Swap by swap: a nanobody against a PKHD-type hydroxylase

The starting design is a 113-residue nanobody that sits against a helix, a strand and nearby loops of its target, a PKHD-type hydroxylase from Bacteroidota.

Target sequence: MAIFKPFRQVQQIKRKDLNHDLVDYVCLPGCFNAAEVQAIRTLWNDAEAEDSRVNVSGVAKDYSELRKSRVMFIDAMKENDWIYNRLAEACLQVNMNRFKFDITGFQTKLQLATYGPDDFFEWHMDYGVGDVSDRKLSITVQLSDPSEYEDGDLQFMINHKAFSAPKELGTAIIFPSYAMHRVLPVASGQRQSIVGWIGGAPFR

Starting nanobody: QVQLVESGGGLVQPGRSLRLSCAASGYSFRWFLVAWYRQAPGKQRELVASIAADGKTNYADSVKGRFTISRDNGKNTVYLQMNSLKPEDTAVYYCNVKNGKYWGQGTQVTVSS

Predicted structure:
């Protein structure tokens, strides 16, 4: 019958495609080693840094009540290829093995972020309307040793509970851009990370 | 410095072919979606074709089966092979990276009998 189509996709989902993990992110320890982390941190230049922004109703704005941090953009220049290669390859591997989204590649620059004392990012998704509507995967890599700062955990909201992600130096956390997450206020020190977004076709 | 240079345009008769090139210097296409757009006089710029980092392609309906987008990451270059050209394909063609952030100067394609 052409008018009625049963939910065959729901009934045809294979058991291997089900997510039985409690958390919806993938952790890749050692994405960068300590020397590589230091090389990335050396790119930071206060003169090129700017106040962070948030997407509100499809327009990026400086809303310090929702996000407070300093950010610098890392363009895909030749000297930065190794950073882009590492992050892209990690995202492709994780997508192939876990999320299987229809992805196209980076569509914006990598973002180097610094959270100083009292800096934070409230609960949000990286995916939204407007300029961020093509985001599919988010990757963040820990660039500060946990001993350099207090609090400031990256947390994910899953099943009404908040979970702190691993924070070992050089660890990548890869997650769907629709995953609800936050950065807790940094109590002391500085928390640095590098962040990127892989775009693609609409979620299915 | 990011510089995108389109080339390969020209005046051709209907039914003929052209191959456009977009080369970048100072910037790597490797992990980015690259797109060709075109703009005819008095019209809005429209997407013609795109190629993802993994080589997956997408085409506007008006060019499917006639145009082929490809990339050579070793040469940091993206191509648009345009076959069976029609007068309606007359436009300035632009390559684009970063969802509209970086544009080339454009190359004129004129299809006239």

Numbering runs sequentially along each chain, with no antibody scheme. In the binder's CDR1 loop, W31 lies along the target helix from Y84 to L92, with F32 beside it on the target's A76, Y84 and F106. Backbone hydrogen bonds join the binder's W31 and A53 to the target strand at F106 and T104, and the binder's K56 forms a salt bridge with the target's D102.

All structures here are models, and every effect on binding is predicted by scoring them rather than measured. Each trial makes its swaps in the nanobody, starting from the baseline, the best design so far.

1. What happens with D to L at position 54 and Y to R at position 102? D54 only grazes the target's I103, while Y102 hydrogen-bonds to its D75. Prediction: the pair scores above the start and becomes the baseline. L54 rests on the target's L92, and R102 finds no lasting partner. A hydrophobic side chain plausibly suits that leucine better than a charged one, though neither swap is tested alone.

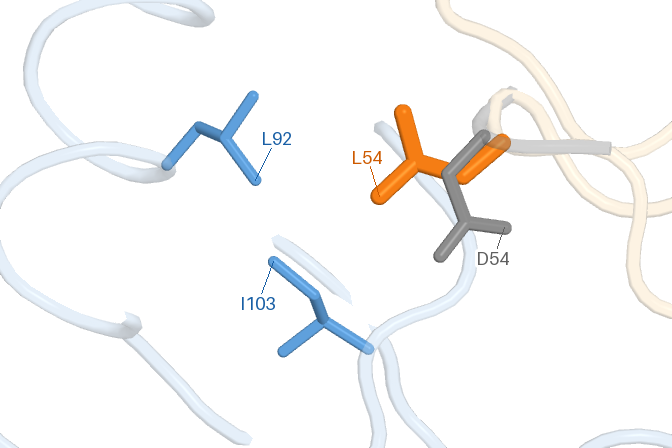
D to L at position 54 near the target's L92 and I103, with the old side chain gray, the new one orange and target residues blue. Only one of the repeated predictions is pictured each time, with dashes for its possible hydrogen bonds; the description keeps to bonds found in a majority of the models.

2. How about G to F at position 26 with L to W at position 33? G26 makes a backbone hydrogen bond with the target's K78, and L33 leans on its T104. Prediction: this scores far below the baseline. The model cannot place the binder with confidence, so there are no reliable contacts to read. Either larger ring might crowd the interface.

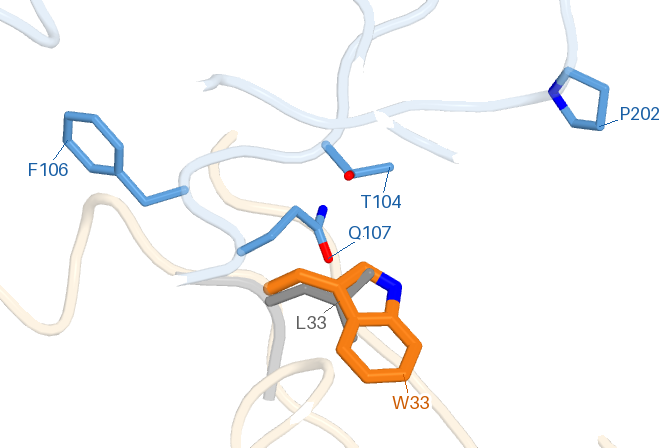
L to W at position 33, with the target's T104, F106, Q107 and P202.

3. What does G to F at position 26 do alone? The starting point is again glycine, its backbone bonded to the target's K78. Prediction: the single swap also scores far below the baseline. F26 settles on the target's A76, while the binder's Y27 and S28 leave that residue for D81. Glycine permits backbone shapes that other residues resist, so replacing it probably pushes CDR1 out of position.

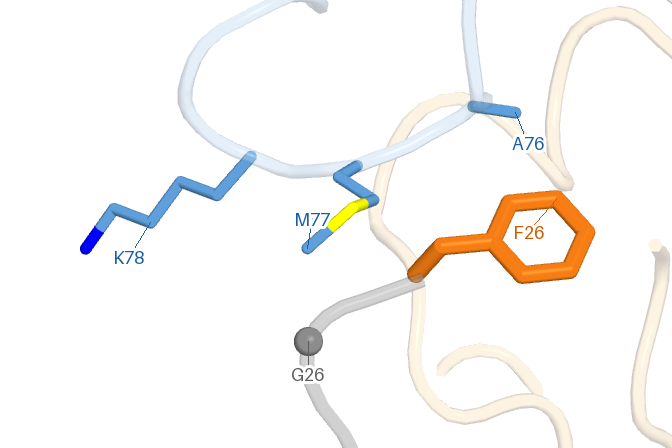
G to F at position 26, beside the target's A76, M77 and K78.

4. What comes of Y to G at position 27 and F to H at position 32? Both original rings touch the target's A76, and F32 also meets Y84 and F106. Prediction: the design scores below the baseline. G27 hardly reaches the target, and H32 keeps Y84 and F106 but lets go of A76. Reduced hydrophobic packing is a likely cause, and either swap could be responsible.

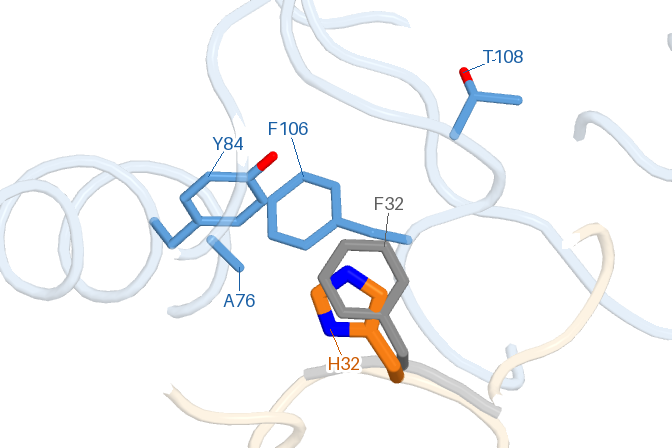
F to H at position 32, among the target's A76, Y84, F106 and T108.

5. Next, what of S to R at position 28 and L to M at position 54? S28 bonds backbone to backbone with the target's A76, and L54 sits against its L92. Prediction: a score far below the baseline. No trustworthy binding arrangement emerges. A long, charged arginine is a more drastic substitution than methionine, but the two effects cannot be separated.

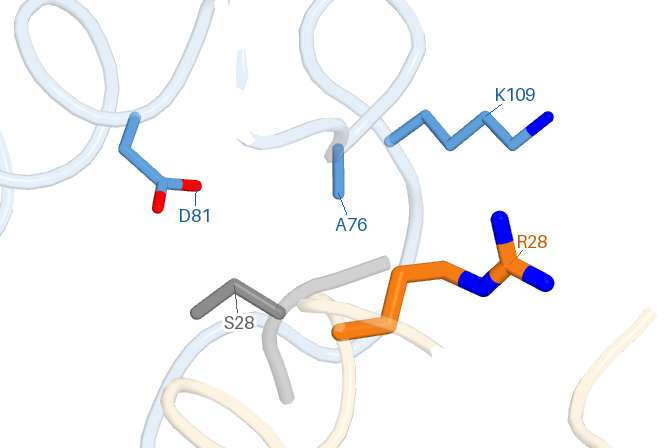
S to R at position 28, with the target's A76, D81 and K109.

6. Does Y to D at position 59 make a difference? This CDR2 tyrosine has no consistent contact with the target. Prediction: it scores about level with the baseline, which stays in place. The aspartate makes no lasting contact either, so the position probably lies too far out for its size or charge to matter much.

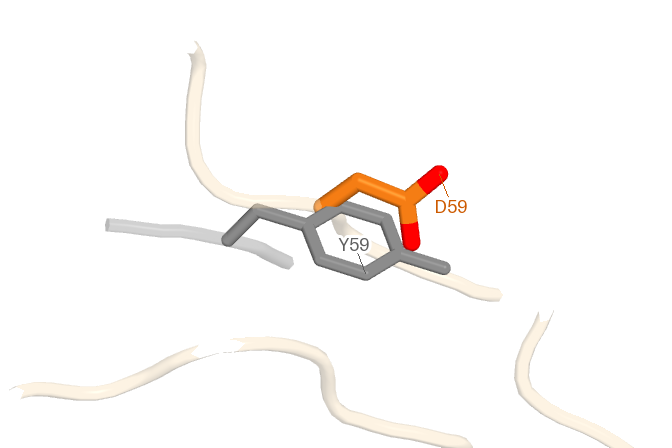
Y to D at position 59, with no target residue close enough to draw.

7. What follows from A to H at position 52 and K to Y at position 98? A52 touches the target's T104, and K98, in CDR3, forms a salt bridge with its D134. Prediction: together they score below the baseline. H52 still meets T104, while Y98 exchanges the salt bridge for a hydrogen bond to the backbone of the target's A76. Histidine may be bulky so near the strand, but the contacts leave the cause open.

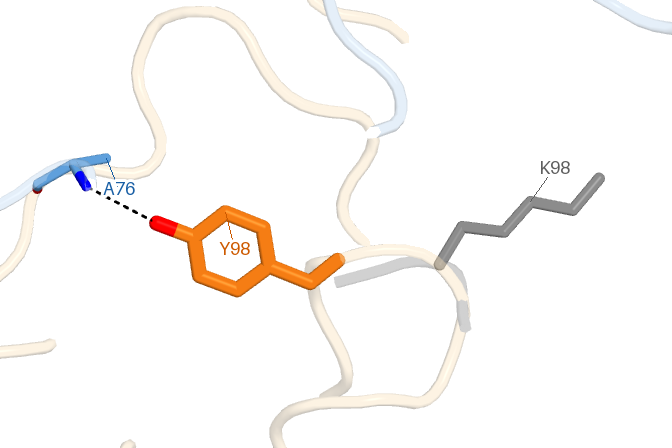
K to Y at position 98 near the target's A76, with the old binder laid onto the new pose.

8. And leucine at two sites, S to L at position 50 and K to L at position 98? S50 has no regular partner, while K98 pairs with the target's D134. Prediction: this one scores below the baseline. L50 reaches the target's P202 and F203, and L98 lies on Q107, but the binder's V2 and G26 lose hold of the target's M77 and K78. The added hydrophobic contact apparently does not repay whatever the swaps disturb.

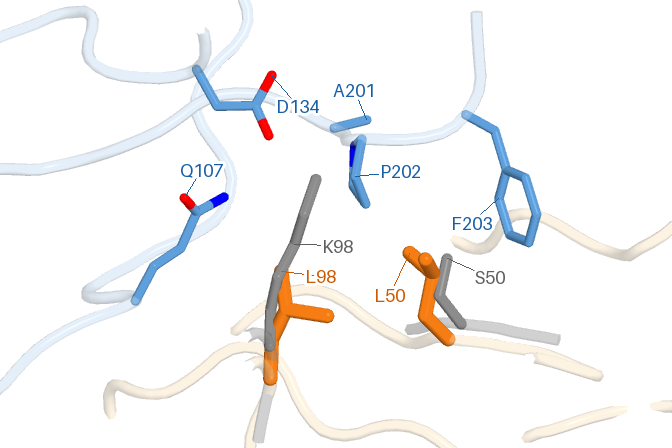
S to L at position 50 and K to L at position 98, with the target's Q107, D134, P202 and F203.

9. What does a charge reversal, K to E at position 98, bring? The lysine is still bridged to the target's D134. Prediction: the swap scores above the baseline and is carried forward. E98 forms a salt bridge with the target's K109, and the binder's N99 now hydrogen-bonds to D134. These gains seem to outweigh the like charge of the target's nearby D75 and the loss of contact with its M77 and K78.

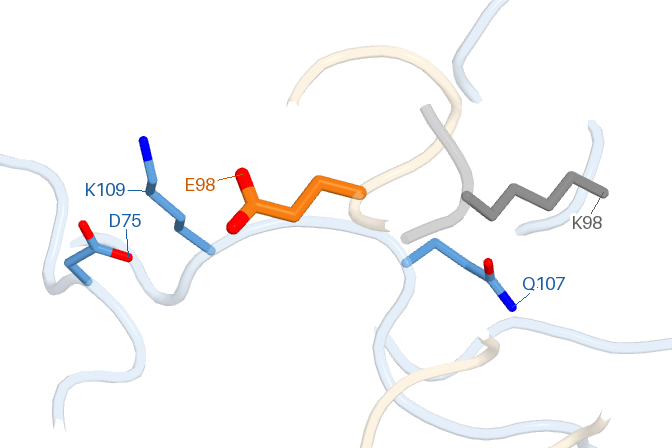
K to E at position 98 with the target's D75, Q107 and K109, the old binder laid onto the new pose.

10. How does W to F at position 31 fare? In this baseline, W31 covers the target's Y84, N85, A88, E89 and F106, and hydrogen-bonds to N85. Prediction: phenylalanine scores below tryptophan. F31 keeps the backbone bond to F106 but lies only against D81, Y84 and N85. The smaller ring spans less of the helix and has no NH to donate, which likely explains the drop despite new hydrogen bonds from the binder's S28 and R30.

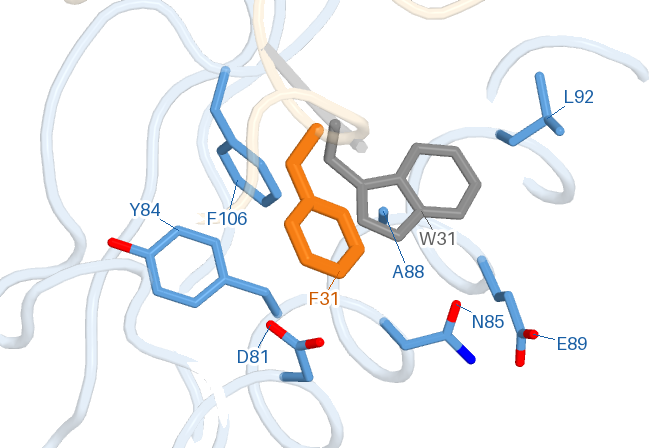
W to F at position 31, with the target's D81, Y84, N85, A88, E89 and F106.

11. What if S to T at position 28 accompanies W to F at position 31? S28 holds the backbone of the target's A76, and W31 stretches along the helix. Prediction: the combination scores far below the baseline. F31 retreats as before, while T28 keeps the A76 bond and adds one to the target's D81. Since F31 alone costs less, threonine appears to add a penalty that its contacts do not explain.

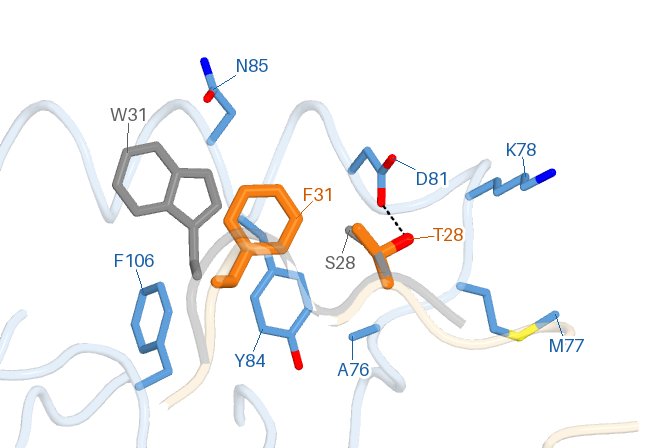
S to T at position 28 and W to F at position 31, with the target's A76, D81, Y84, N85 and F106.

12. Where do L to P at position 33 and R to Y at position 102 lead? L33 rests on the target's T104. R102 by now forms a salt bridge with the target's D75, but sits near the positive K109. Prediction: the pair scores above the baseline and replaces it. P33 fits against both T104 and G105. The restored Y102 hydrogen-bonds to K109 and, along with the binder's Y27, lies against it, while E98 gives up its bridge there. Proline may steady the loop and tyrosine may relieve repulsion, so neither gets sole credit.

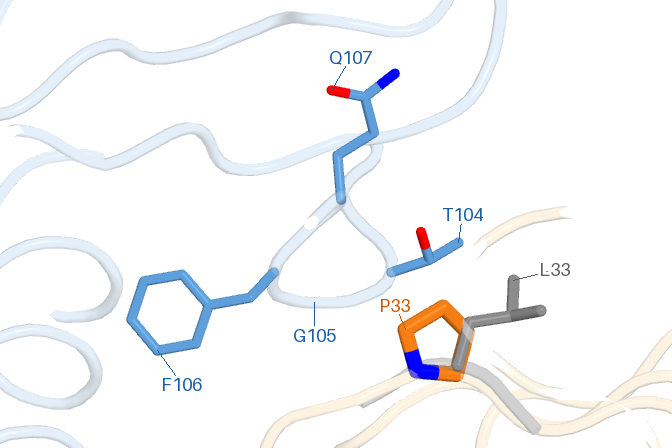
L to P at position 33, beside the target's T104, G105, F106 and Q107.

13. What is the effect of F to L at position 32? F32 now nestles among the target's A76, Y84, F106, T108 and K109. Prediction: leucine scores below the baseline. It loses A76 and F106, and the binder shifts, parting its Y27 from the target's K109 and its P33 from T104. Hydrophobicity alone seems insufficient here, where a flat ring probably fills the space better.

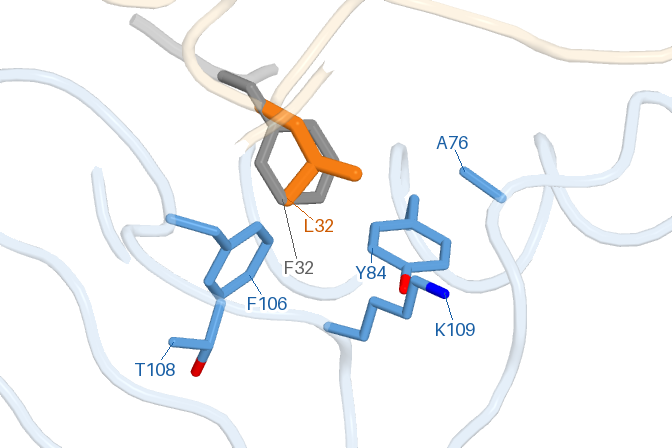
F to L at position 32, among the target's A76, Y84, F106, T108 and K109.

14. What about F to H at position 32 with L to F at position 54? F32 occupies the same niche, and L54 touches the target's L92. Prediction: the result scores below the baseline. F54 spreads over the target's L92, I103, T104 and G105, but H32 retains only Y84 and F106, and the binder's W31 slips off L92. As in trial 4, the smaller, more polar histidine is a suspect, though F54 may also be displacing the tryptophan.

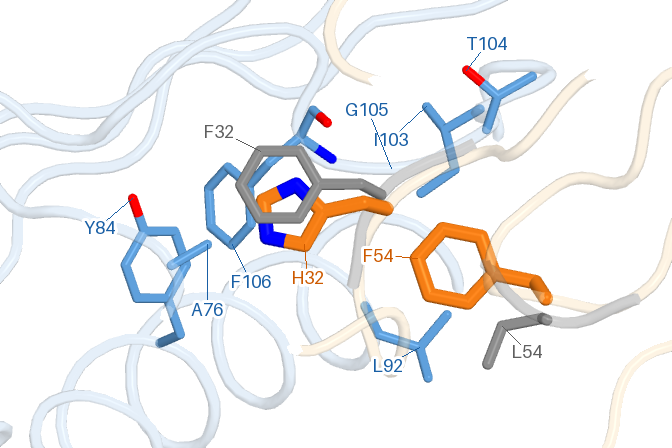
F to H at position 32 and L to F at position 54, with the target's Y84, L92, I103, T104 and F106.

15. How do P to A at position 33 and E to K at position 98 play out? P33 covers the target's T104 and G105, and E98 now rests on its T108. Prediction: they score below the baseline. The binder moves, with A33 out of steady contact and K98 just brushing the target's Q107. Hydrogen bonds from the binder's N99 to D134 and Y102 to K109 disappear. Lost strand packing and a positive charge returning near the target's K109 could both contribute.

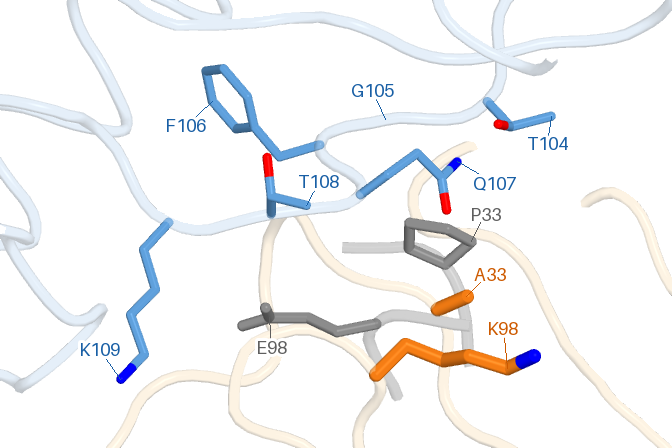
P to A at position 33 and E to K at position 98, along the target's T104 to K109.

16. What happens with W to L at position 31 and L to I at position 54? W31 runs along the target helix as far as L92, which L54 also touches. Prediction: this design scores far below the baseline. L31 misses the target's E89 and L92 and cannot hydrogen-bond to N85, while I54 makes only glancing contact. With L92 left uncovered from both sides, weaker helix packing is the likely reason.

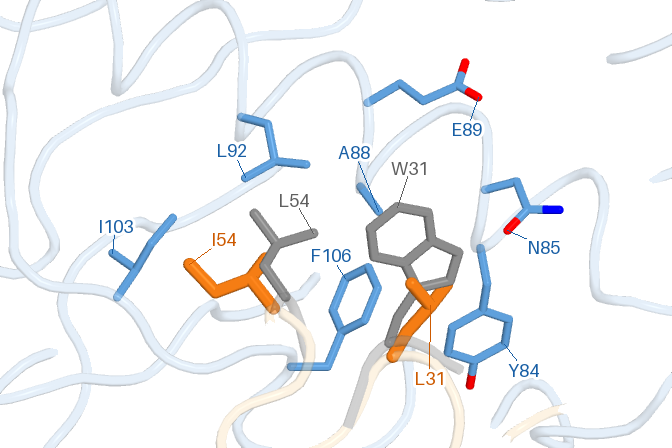
W to L at position 31 and L to I at position 54, with the target's Y84, N85, E89, L92 and F106.

17. What do F to Y at position 32 and A to M at position 52 give? F32 sits between the target's Y84, F106 and the loop residues A76, T108 and K109, while A52 meets T104. Prediction: the pair scores far below the baseline. Y32 hydrogen-bonds to the backbone of T108, but both it and the binder's Y27 lose K109. M52 still touches only T104. A buried hydroxyl or a crowded methionine could be costly, though these modest contact changes do not explain so large a fall.

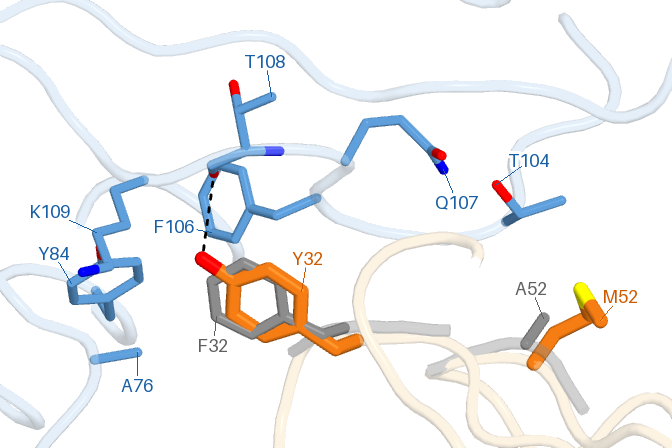
F to Y at position 32 and A to M at position 52, with the target's Y84, T104, F106, T108 and K109.

The best design overall comes from trial 12. It scores far above the start, with a confidently predicted interface. It carries L to P at position 33, D to L at position 54 and K to E at position 98, with position 102 back to tyrosine.

Final nanobody: QVQLVESGGGLVQPGRSLRLSCAASGYSFRWFPVAWYRQAPGKQRELVASIAALGKTNYADSVKGRFTISRDNGKNTVYLQMNSLKPEDTAVYYCNVENGKYWGQGTQVTVSS

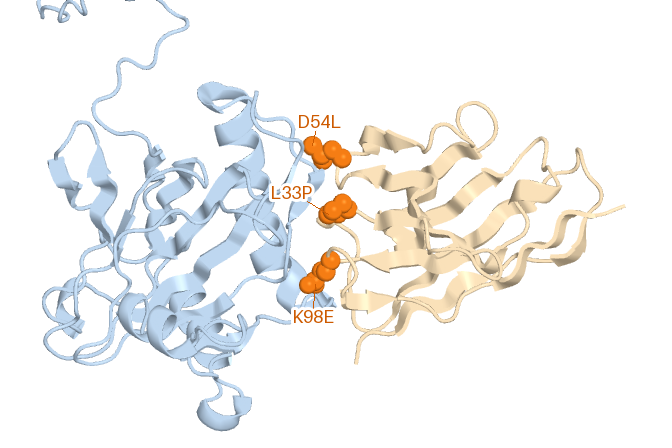
The whole final complex, with the target pale blue, the binder pale orange and side chains that differ from the start as orange spheres.

For this target, the predictions favor an aromatic core in the binder's CDR1: tryptophan at 31 to span the target helix and bond to N85, and phenylalanine at 32 against Y84 and F106. Around that core they favor compact residues by the target strand, proline at 33 and alanine at 52, plus leucine at 54 on the target's L92. Support for those three comes only from paired swaps. In CDR3, the predictions prefer glutamate to lysine at 98, with N99 bonded to the target's D134 and an uncharged tyrosine at 102 against its K109. The binder's backbone bonds to the target's A76, T104 and F106, and its K56 salt bridge to D102, are present in both the starting and final models.

The predictions argue against shrinking the ring at 31, replacing the one at 32, or putting bulk in place of glycine at 26. Less directly, they also discourage larger side chains at 28 and 52, and positive charge near the target's K109.